# Substitutions in a nanobody against a Chloroflexales response regulator

The target is a response regulator from Chloroflexales: MASVLIVEDDWMHRDFLVRLLQIKGYEVRVAVSGEDAISDIGHHMPDAVVLDMGLPGISGYQVAHMIRTGAETNQIPIIALTAFALSEDYDRAMKAGCNAFETKPVDLDALHAKLQSLIAQRSASIS

The starting nanobody, numbered sequentially along its chain: DVQLQASGGGSVQAGGSLRLSCVASQNLSSNYILGWYRQVPGSQRERVALILQESKFYAGSVEGRFTISRDNAKNSIYLQMNNLKPEDSAVYYCRAMTFKSYWGQGTQVTVSS

A model of the two together, with the target as the first chain:
Amino acid sequence: MASVLIVEDDWMHRDFLVRLLQIKGYEVRVAVSGEDAISDIGHHMPDAVVLDMGLPGISGYQVAHMIRTGAETNQIPIIALTAFALSEDYDRAMKAGCNAFETKPVDLDALHAKLQSLIAQRSASIS
Amino acid sequence: DVQLQASGGGSVQAGGSLRLSCVASQNLSSNYILGWYRQVPGSQRERVALILQESKFYAGSVEGRFTISRDNAKNSIYLQMNNLKPEDSAVYYCRAMTFKSYWGQGTQVTVSS
């Protein structure tokens, strides 16, 4: 069972994402802030992170950067979640170290497909 | 392990100022999220201010009144608190974190009306 950490400050969006990913069979954990996400990852590494780029305080871009600089965390798949789908948002997310990008409102099938693909790619690379 | 020592708390009249200090036992790299939190008995610790590299973030209730800063040469984190209000009374804790989190022992701030 693959584990996913959802990083989202809005409880409605968070609850929605948790329910949808649990239906797909993921073990889901949540963090409501960037610093909480970093703490959670340090305690128990997830198979992937779904990361709201528009977090208050420590931004999703800063979280992605920190994950990429950690010796044990630098390969964790990160899917950026944003309200806007401009090419600049995509470029910024990829430069921060995200592997993929999804817009709100979330297309569950697209998100699930990207999670499956990225987790499988990481597992193949490690083995 | 990083050891953090907080100081600078005390009693002050409303409208007054205090400066909190937090000294780390070792040099903290630019990748540390540094911050100040506060706690009133019976409540959860709440985030007051964070600093990561040059980026600073404040709780709405303290924005414009409090300033977080760091001095890497002294391994120190500061919180300048201006125009203090009775509702700012709490134990203030400093925190330094990457994927591990370290907390100071706390320093009491009491603001009388």
């Amino acid at each position: 069972m693959a584990s996913v950490l959802i990083v989202e400050d809005d409880w409605m969006h968070r609850d929605f994402l948790v329910r949808l990913l649990q239906i797909k069979g993921y073990e889901v954990r949540v963090a409501v802030s960037g610093e909480d996400a970093i703490s959670d990852i340090g305690h128990h590494m997830p198979d992937a992170v779904v990361l709201d780029m528009g977090l208050p305080g420590i931004s999703g871009y800063q979280v992605a950067h920190m994950i990429r600089t950690g010796a044990e965390t630098n390969q964790i798949p990160i899917i950026a979640l944003t309200a806007f789908a401009l090419s600049e948002d995509y470029d910024r997310a990829m430069k921060a170290g995200c592997n993929a990008f999804e817009t709100k409102p979330v297309d569950l099938d697209a998100l699930h497909a990207k999670l499956q693909s990225l987790i499988a790619q990481r597992s193949a690379s490690i083995s | 392990d990083v050891q953090l020592q907080a100081s600078g708390g005390g009693s002050v009249q409303a409208g007054g100022s205090l400066r909190l200090s937090c000294v780390a036992s070792q040099n903290l790299s630019s990748n540390y999220i540094l911050g100040w939190y506060r706690q009133v008995p019976g409540s959860q610790r709440e985030r007051v201010a964070l600093i990561l590299q040059e980026s600073k973030f404040y709780a709405g209730s303290v924005e414009g009144r409090f300033t977080i800063s760091r001095d890497n040469a002294k391994n120190s984190i500061y919180l300048q608190m201006n125009n203090l209000k009775p509702e700012d009374s709490a134990v203030y804790y400093c925190r330094a974190m990457t994927f591990k989190s370290y907390w100071g022992q706390g320093t009491q701030v009491t603001v009388s009306s």

All structures and binding effects described here are computed predictions, and none has been measured.

## Trial 1. Ile33→Tyr and Phe57→Trp

Engineered into the starting design, Ile33→Tyr and Phe57→Trp are predicted to loosen binding greatly. Originally, Ile33 in CDR1 lies against target Glu35, Ile58 and Met66, while Phe57 in CDR2 covers target Gly57 and Ile58. The variant cannot be placed reliably on the target. Its larger side chains may crowd this surface, but neither can be blamed individually.

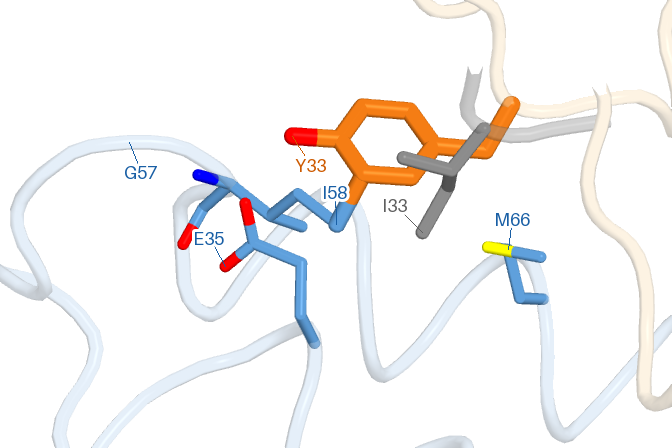
Ile33→Tyr near target Glu35, Gly57, Ile58 and Met66, with the old side chain gray, the new one orange and target residues blue. Only one of the repeated predictions is pictured each time, with dashes for its possible hydrogen bonds; some don't hold up in repeat predictions, and the text doesn't count them.

## Trial 2. Leu52→Tyr

Leu52→Tyr is roughly neutral for predicted binding. The CDR2 leucine meets target Ile58 and Gln62, and tyrosine keeps both contacts while reaching Met66. The site appears to accept a ring without rewarding it, so the starting design remains the current lead.

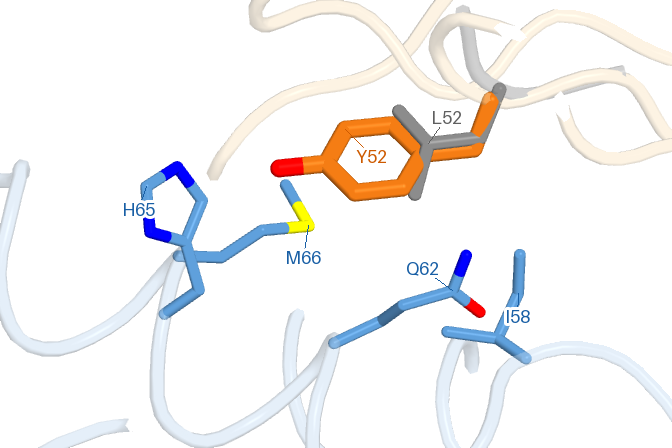
Leu52→Tyr beside target Ile58, Gln62, His65 and Met66.

## Trial 3. Phe57→Pro and Phe99→Ser

Next to the current lead, the variant with Phe57→Pro and Phe99→Ser is predicted to bind far worse. Phe99 in CDR3 normally occupies a largely nonpolar patch formed by target Ile38, Ile41, Gly42, Met66 and Thr73. With both rings gone, no dependable binding arrangement emerges, plausibly because two separate regions lose hydrophobic contact. Proline may also distort CDR2.

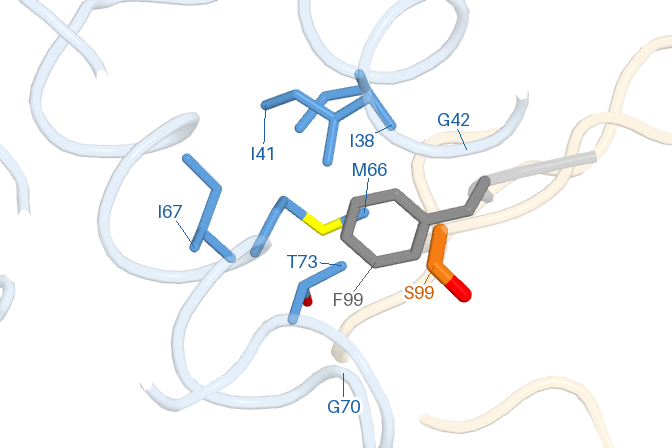
Phe99→Ser among target Ile38, Ile41, Gly42, Met66 and Thr73.

## Trial 4. Thr98→Arg

Introduced into the current lead, Thr98→Arg weakens predicted binding. The CDR3 threonine only grazes target Ile38 and Met66. Arginine hydrogen-bonds to target Thr69, including its backbone, but the binder's neighboring Phe99 loses contact with Met66. The new polar bonds apparently fail to repay the disturbed packing.

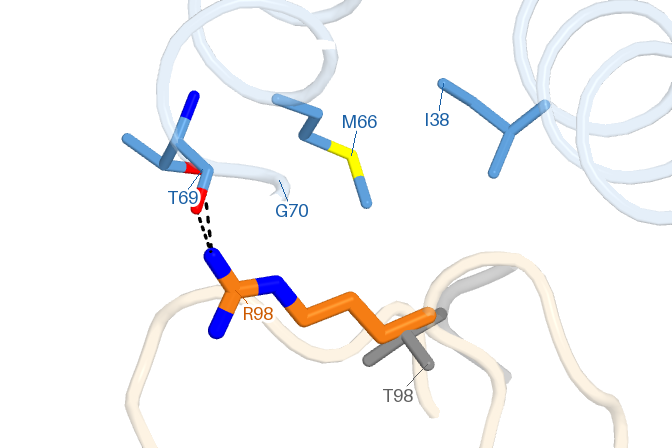
Thr98→Arg near target Ile38, Met66, Thr69 and Gly70.

## Trial 5. Ser55→His and Phe57→Gln

Together, Ser55→His and Phe57→Gln are strongly unfavorable for predicted binding. In the current lead, Ser55 in CDR2 hydrogen-bonds to target Gln62, and Phe57 covers the nearby target loop. The variant's position on the target is uncertain. Replacing a compact bonding partner and an aromatic face could both be costly, though the effects are not separated.

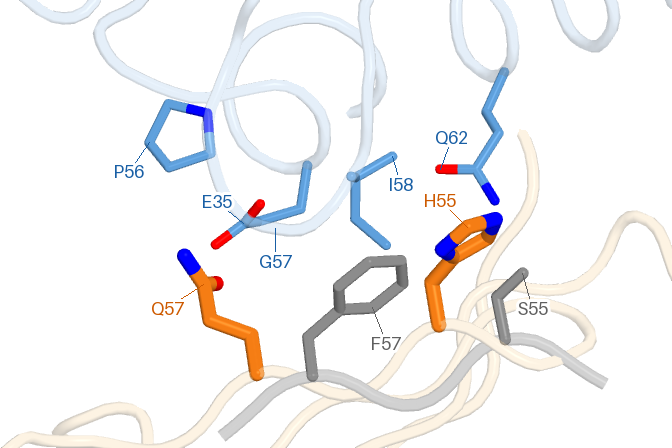
Ser55→His and Phe57→Gln near target Gly57, Ile58 and Gln62.

## Trial 6. Gln53→Glu and Phe57→Tyr

Compared with the current lead, the variant with Gln53→Glu and Phe57→Tyr is predicted to bind better. Tyrosine preserves the ring's contacts with target Gly57 and Ile58 and adds a hydrogen bond to Gln62. Position 53, also in CDR2, makes no persistent contact as either residue. The added hydroxyl is the more visible explanation, although the new charge may contribute. Both substitutions are carried forward.

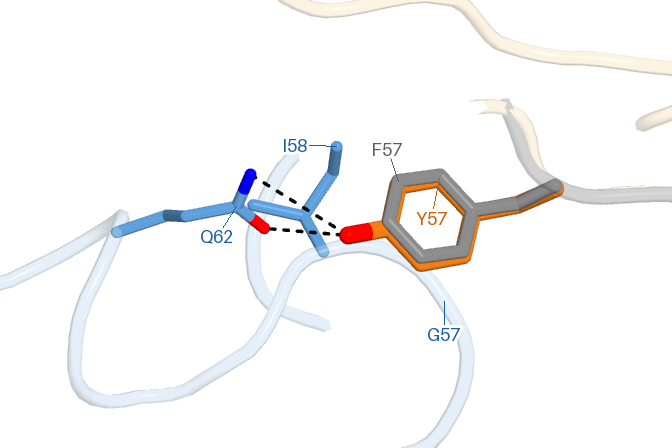
Phe57→Tyr beside target Gly57, Ile58 and Gln62.

## Trial 7. Phe99→Trp

Built into the current lead, Phe99→Trp sharply loosens modelled binding. Both rings contact target Ile38, Ile41, Gly42, Met66, Ile67 and Thr73, so the contacts do not explain the loss. The larger indole may fit this patch only with strain.

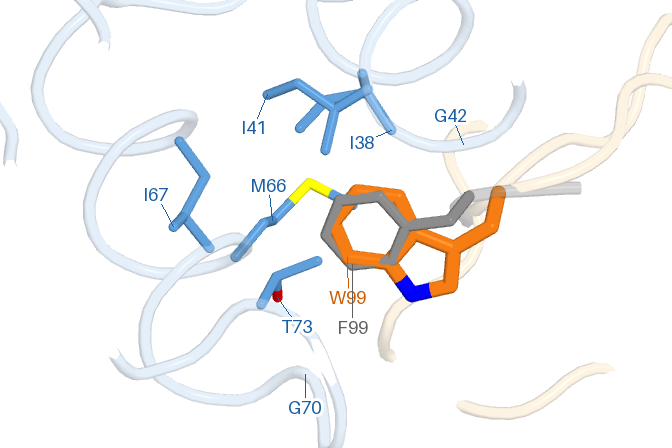
Phe99→Trp among target Ile38, Ile41, Gly42, Met66, Ile67 and Thr73.

## Trial 8. Phe99→Val

Phe99→Val is highly unfavorable for computed binding. Valine merely brushes target Ile38, Gly42 and Thr73, and loses Ile41, Met66 and Ile67. Hydrophobic character alone seems insufficient, since the short, branched side chain cannot span the surface that phenylalanine covers.

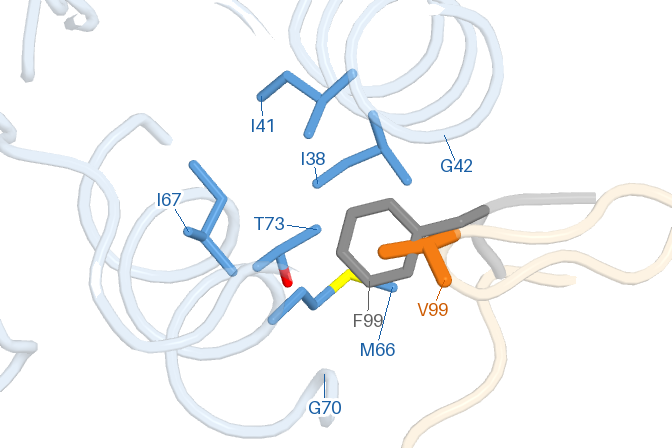
Phe99→Val with target Ile38, Ile41, Gly42, Met66, Ile67 and Thr73.

## Trial 9. Met97→Leu

Relative to the current lead, the Met97→Leu variant is expected to bind better. Both CDR3 residues rest against Glu35, Ile38 and Ser39 on a target helix, so no new contact accounts for the gain. Leucine is less flexible and may cover the same surface at a smaller cost in conformational freedom. It joins the current lead.

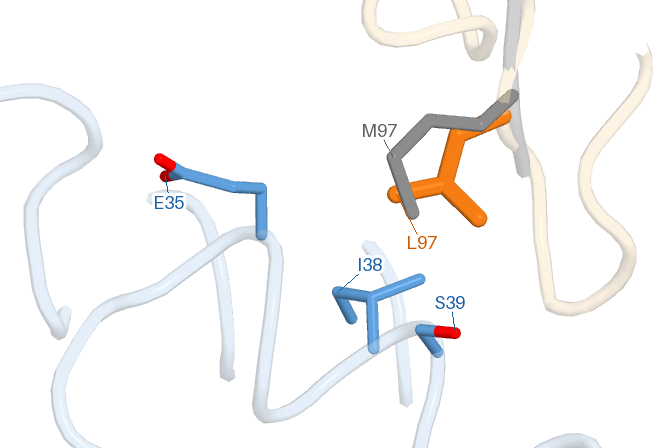
Met97→Leu beside target Glu35, Ile38 and Ser39.

## Trial 10. Tyr57→Asn and Phe99→Glu

Engineered into the current lead, Tyr57→Asn and Phe99→Glu greatly weaken predicted binding. The modelled complex is too uncertain to assign contacts. Asparagine removes the ring that covers target Gly57 and Ile58, while glutamate would bring a charge into the nonpolar patch around target Ile41. Either could be damaging.

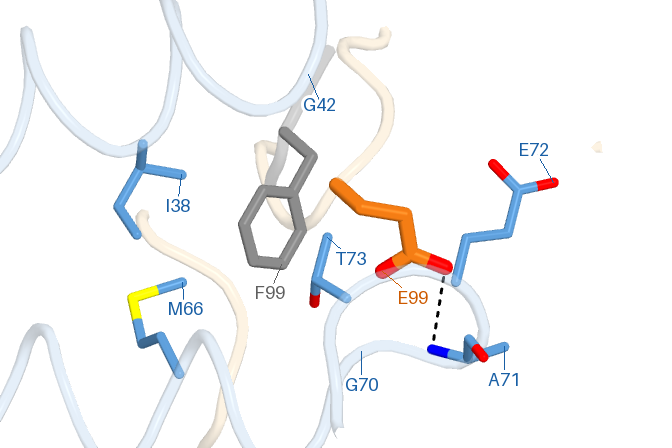
Phe99→Glu near target Ile38, Gly42, Met66 and Thr73.

## Trial 11. Leu52→Ser

Leu52→Ser is very unfavorable for modelled binding. In the current lead, leucine touches target Ile58, Gln62 and Met66, whereas serine retains only Gln62. The binder's Tyr57 also loses its Ile58 contact and its hydrogen bond to Gln62. This suggests that bulk at position 52 both covers the target and supports a neighbor.

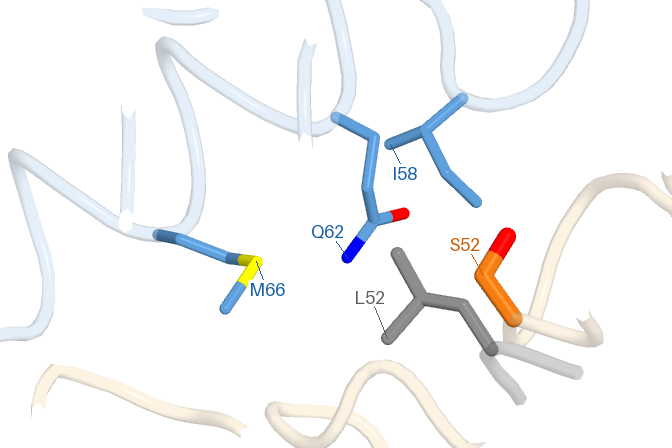
Leu52→Ser beside target Ile58, Gln62 and Met66.

## Trial 12. Ser30→Arg

Next to the current lead, the Ser30→Arg variant is predicted to bind about equally well. Neither residue at this CDR1 position engages the target consistently, which may explain why added length and charge matter little. The current lead is unchanged.

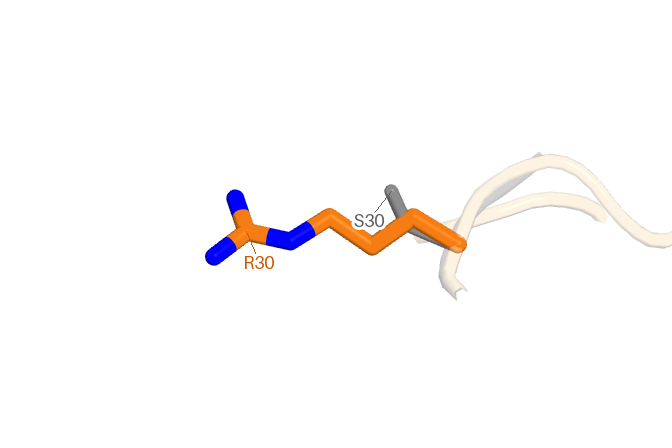
Ser30→Arg, with no target residue close enough to be drawn.

## Trial 13. Leu52→Phe and Leu97→Phe

Placed in the current lead, Leu52→Phe and Leu97→Phe are predicted to loosen binding severely. Phe52 keeps leucine's contacts with target Ile58, Gln62 and Met66. Phe97 keeps target Glu35 and Ile38 but loses Ser39, and the hydrogen bond from binder Ser55 to target Gln62 disappears. The rings may shift the fit, but this trial alone cannot divide the blame.

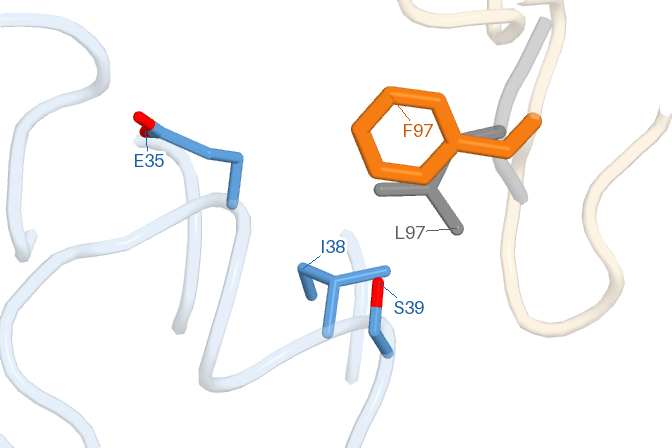
Leu97→Phe in the double variant, near target Glu35, Ile38 and Ser39.

## Trial 14. Leu97→Phe

Leu97→Phe alone is strongly unfavorable for predicted binding. Contact with target Ser39 again disappears while Glu35 and Ile38 remain. This substitution could therefore account for the preceding result. A rigid, flat ring seems to follow this helical surface less well than leucine or methionine does.

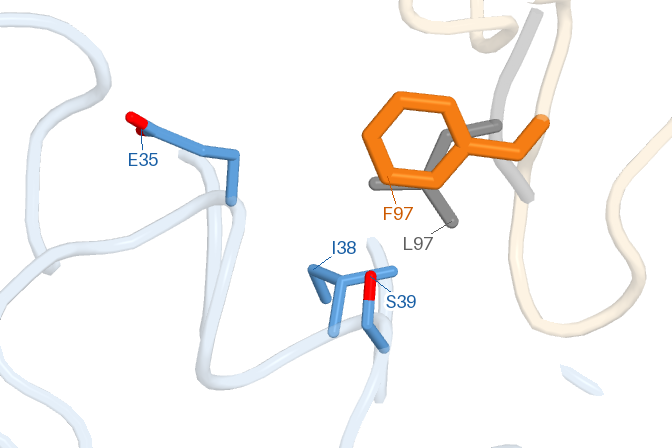
Leu97→Phe alone, beside target Glu35, Ile38 and Ser39.

## Trial 15. Tyr57→Asn and Arg95→Asn

Against the current lead, the variant with Tyr57→Asn and Arg95→Asn is expected to bind far worse. Asn57 retains target Gly57 but gives up Ile58 and the hydrogen bond to Gln62. In CDR3, Arg95 lightly touches target Glu35 and Ser39, whereas Asn95 makes no lasting contact. Losing the ring probably matters, as may losing a positive charge near Glu35.

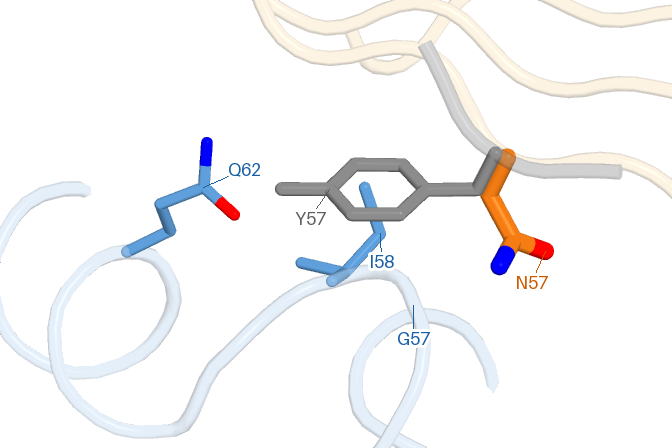
Tyr57→Asn near target Gly57, Ile58 and Gln62.

## Trial 16. Ser55→Asn and Phe99→Val

Added to the current lead, Ser55→Asn and Phe99→Val greatly loosen computed binding. Asn55 only skims target Gln62, without serine's hydrogen bond, and Val99 retains only Thr73 from the target patch that phenylalanine covers. Because valine is already very damaging alone, the cost of Asn55 remains unclear.

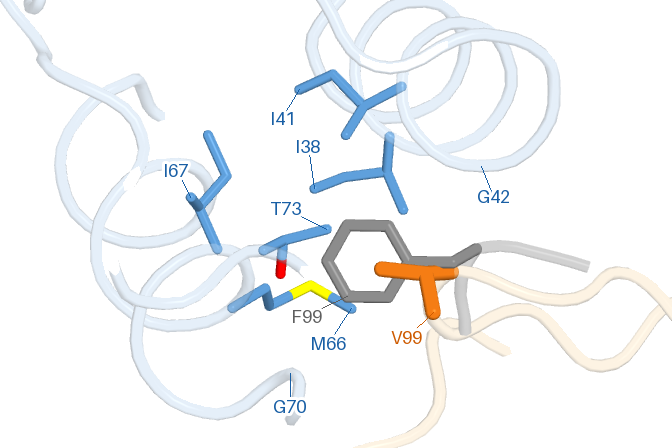
Phe99→Val near target Ile38, Ile41, Gly42, Met66, Ile67 and Thr73.

## Trial 17. Ser30→Arg and Thr98→Asn

In combination, Ser30→Arg and Thr98→Asn are favorable for predicted binding. Arg30 has no stable target contact, and Asn98 grazes target Ile38 and Met66 just as threonine does, so the contacts leave the gain unexplained. The neutrality of Ser30→Arg alone points toward Asn98 or the pairing. Both are kept.

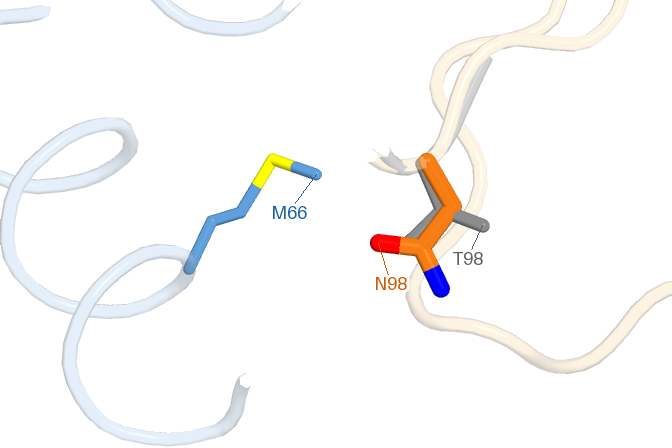
Thr98→Asn beside target Met66.

## What this target wants from a binder

The best design overall carries Ser30→Arg, Gln53→Glu, Phe57→Tyr, Met97→Leu and Thr98→Asn. It is predicted to bind far better than the starting nanobody, and its interface is modelled with confidence.

Its sequence: DVQLQASGGGSVQAGGSLRLSCVASQNLSRNYILGWYRQVPGSQRERVALILEESKYYAGSVEGRFTISRDNAKNSIYLQMNNLKPEDSAVYYCRALNFKSYWGQGTQVTVSS

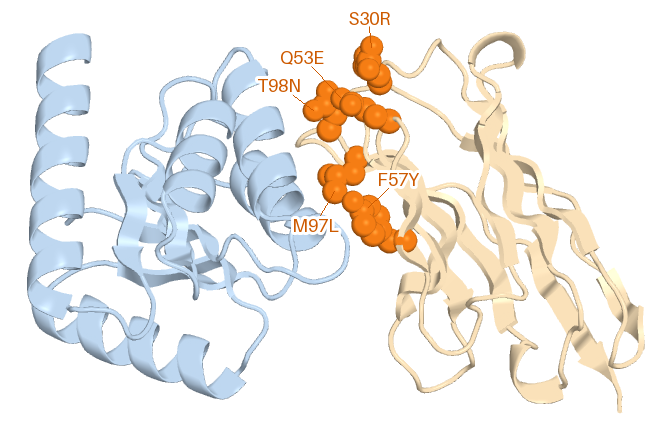
The whole final complex, with the target pale blue, the binder pale orange and side chains that differ from the start as orange spheres.

The predictions favor closely fitted nonpolar side chains in CDR3. Phenylalanine at position 99 suits the patch formed by target Ile38, Ile41, Gly42, Met66, Ile67 and Thr73. Leucine at 97 is the best residue tried against target Glu35, Ile38 and Ser39.

In CDR2, they favor a ring at position 57 over target Gly57 and Ile58, with tyrosine, introduced alongside Glu53, also bonding to target Gln62. Position 52 needs bulk, such as leucine or tyrosine, and Ser55 supplies a further hydrogen bond to Gln62.

The binder's Ile33 and Leu50 add packing around target Glu35 and Ile58. Framework Arg47 forms a salt bridge with target Glu35, and Arg95 hydrogen-bonds to target Ser39 in the final model. None of these is varied alone, so their individual worth is unknown.

The predictions argue against tryptophan or valine at 99, phenylalanine at 97, serine at 52 and arginine at 98. Every combination that removes the aromatic ring at 57 also fares poorly. Overall, they favor new polar contacts where the existing hydrophobic fit is preserved.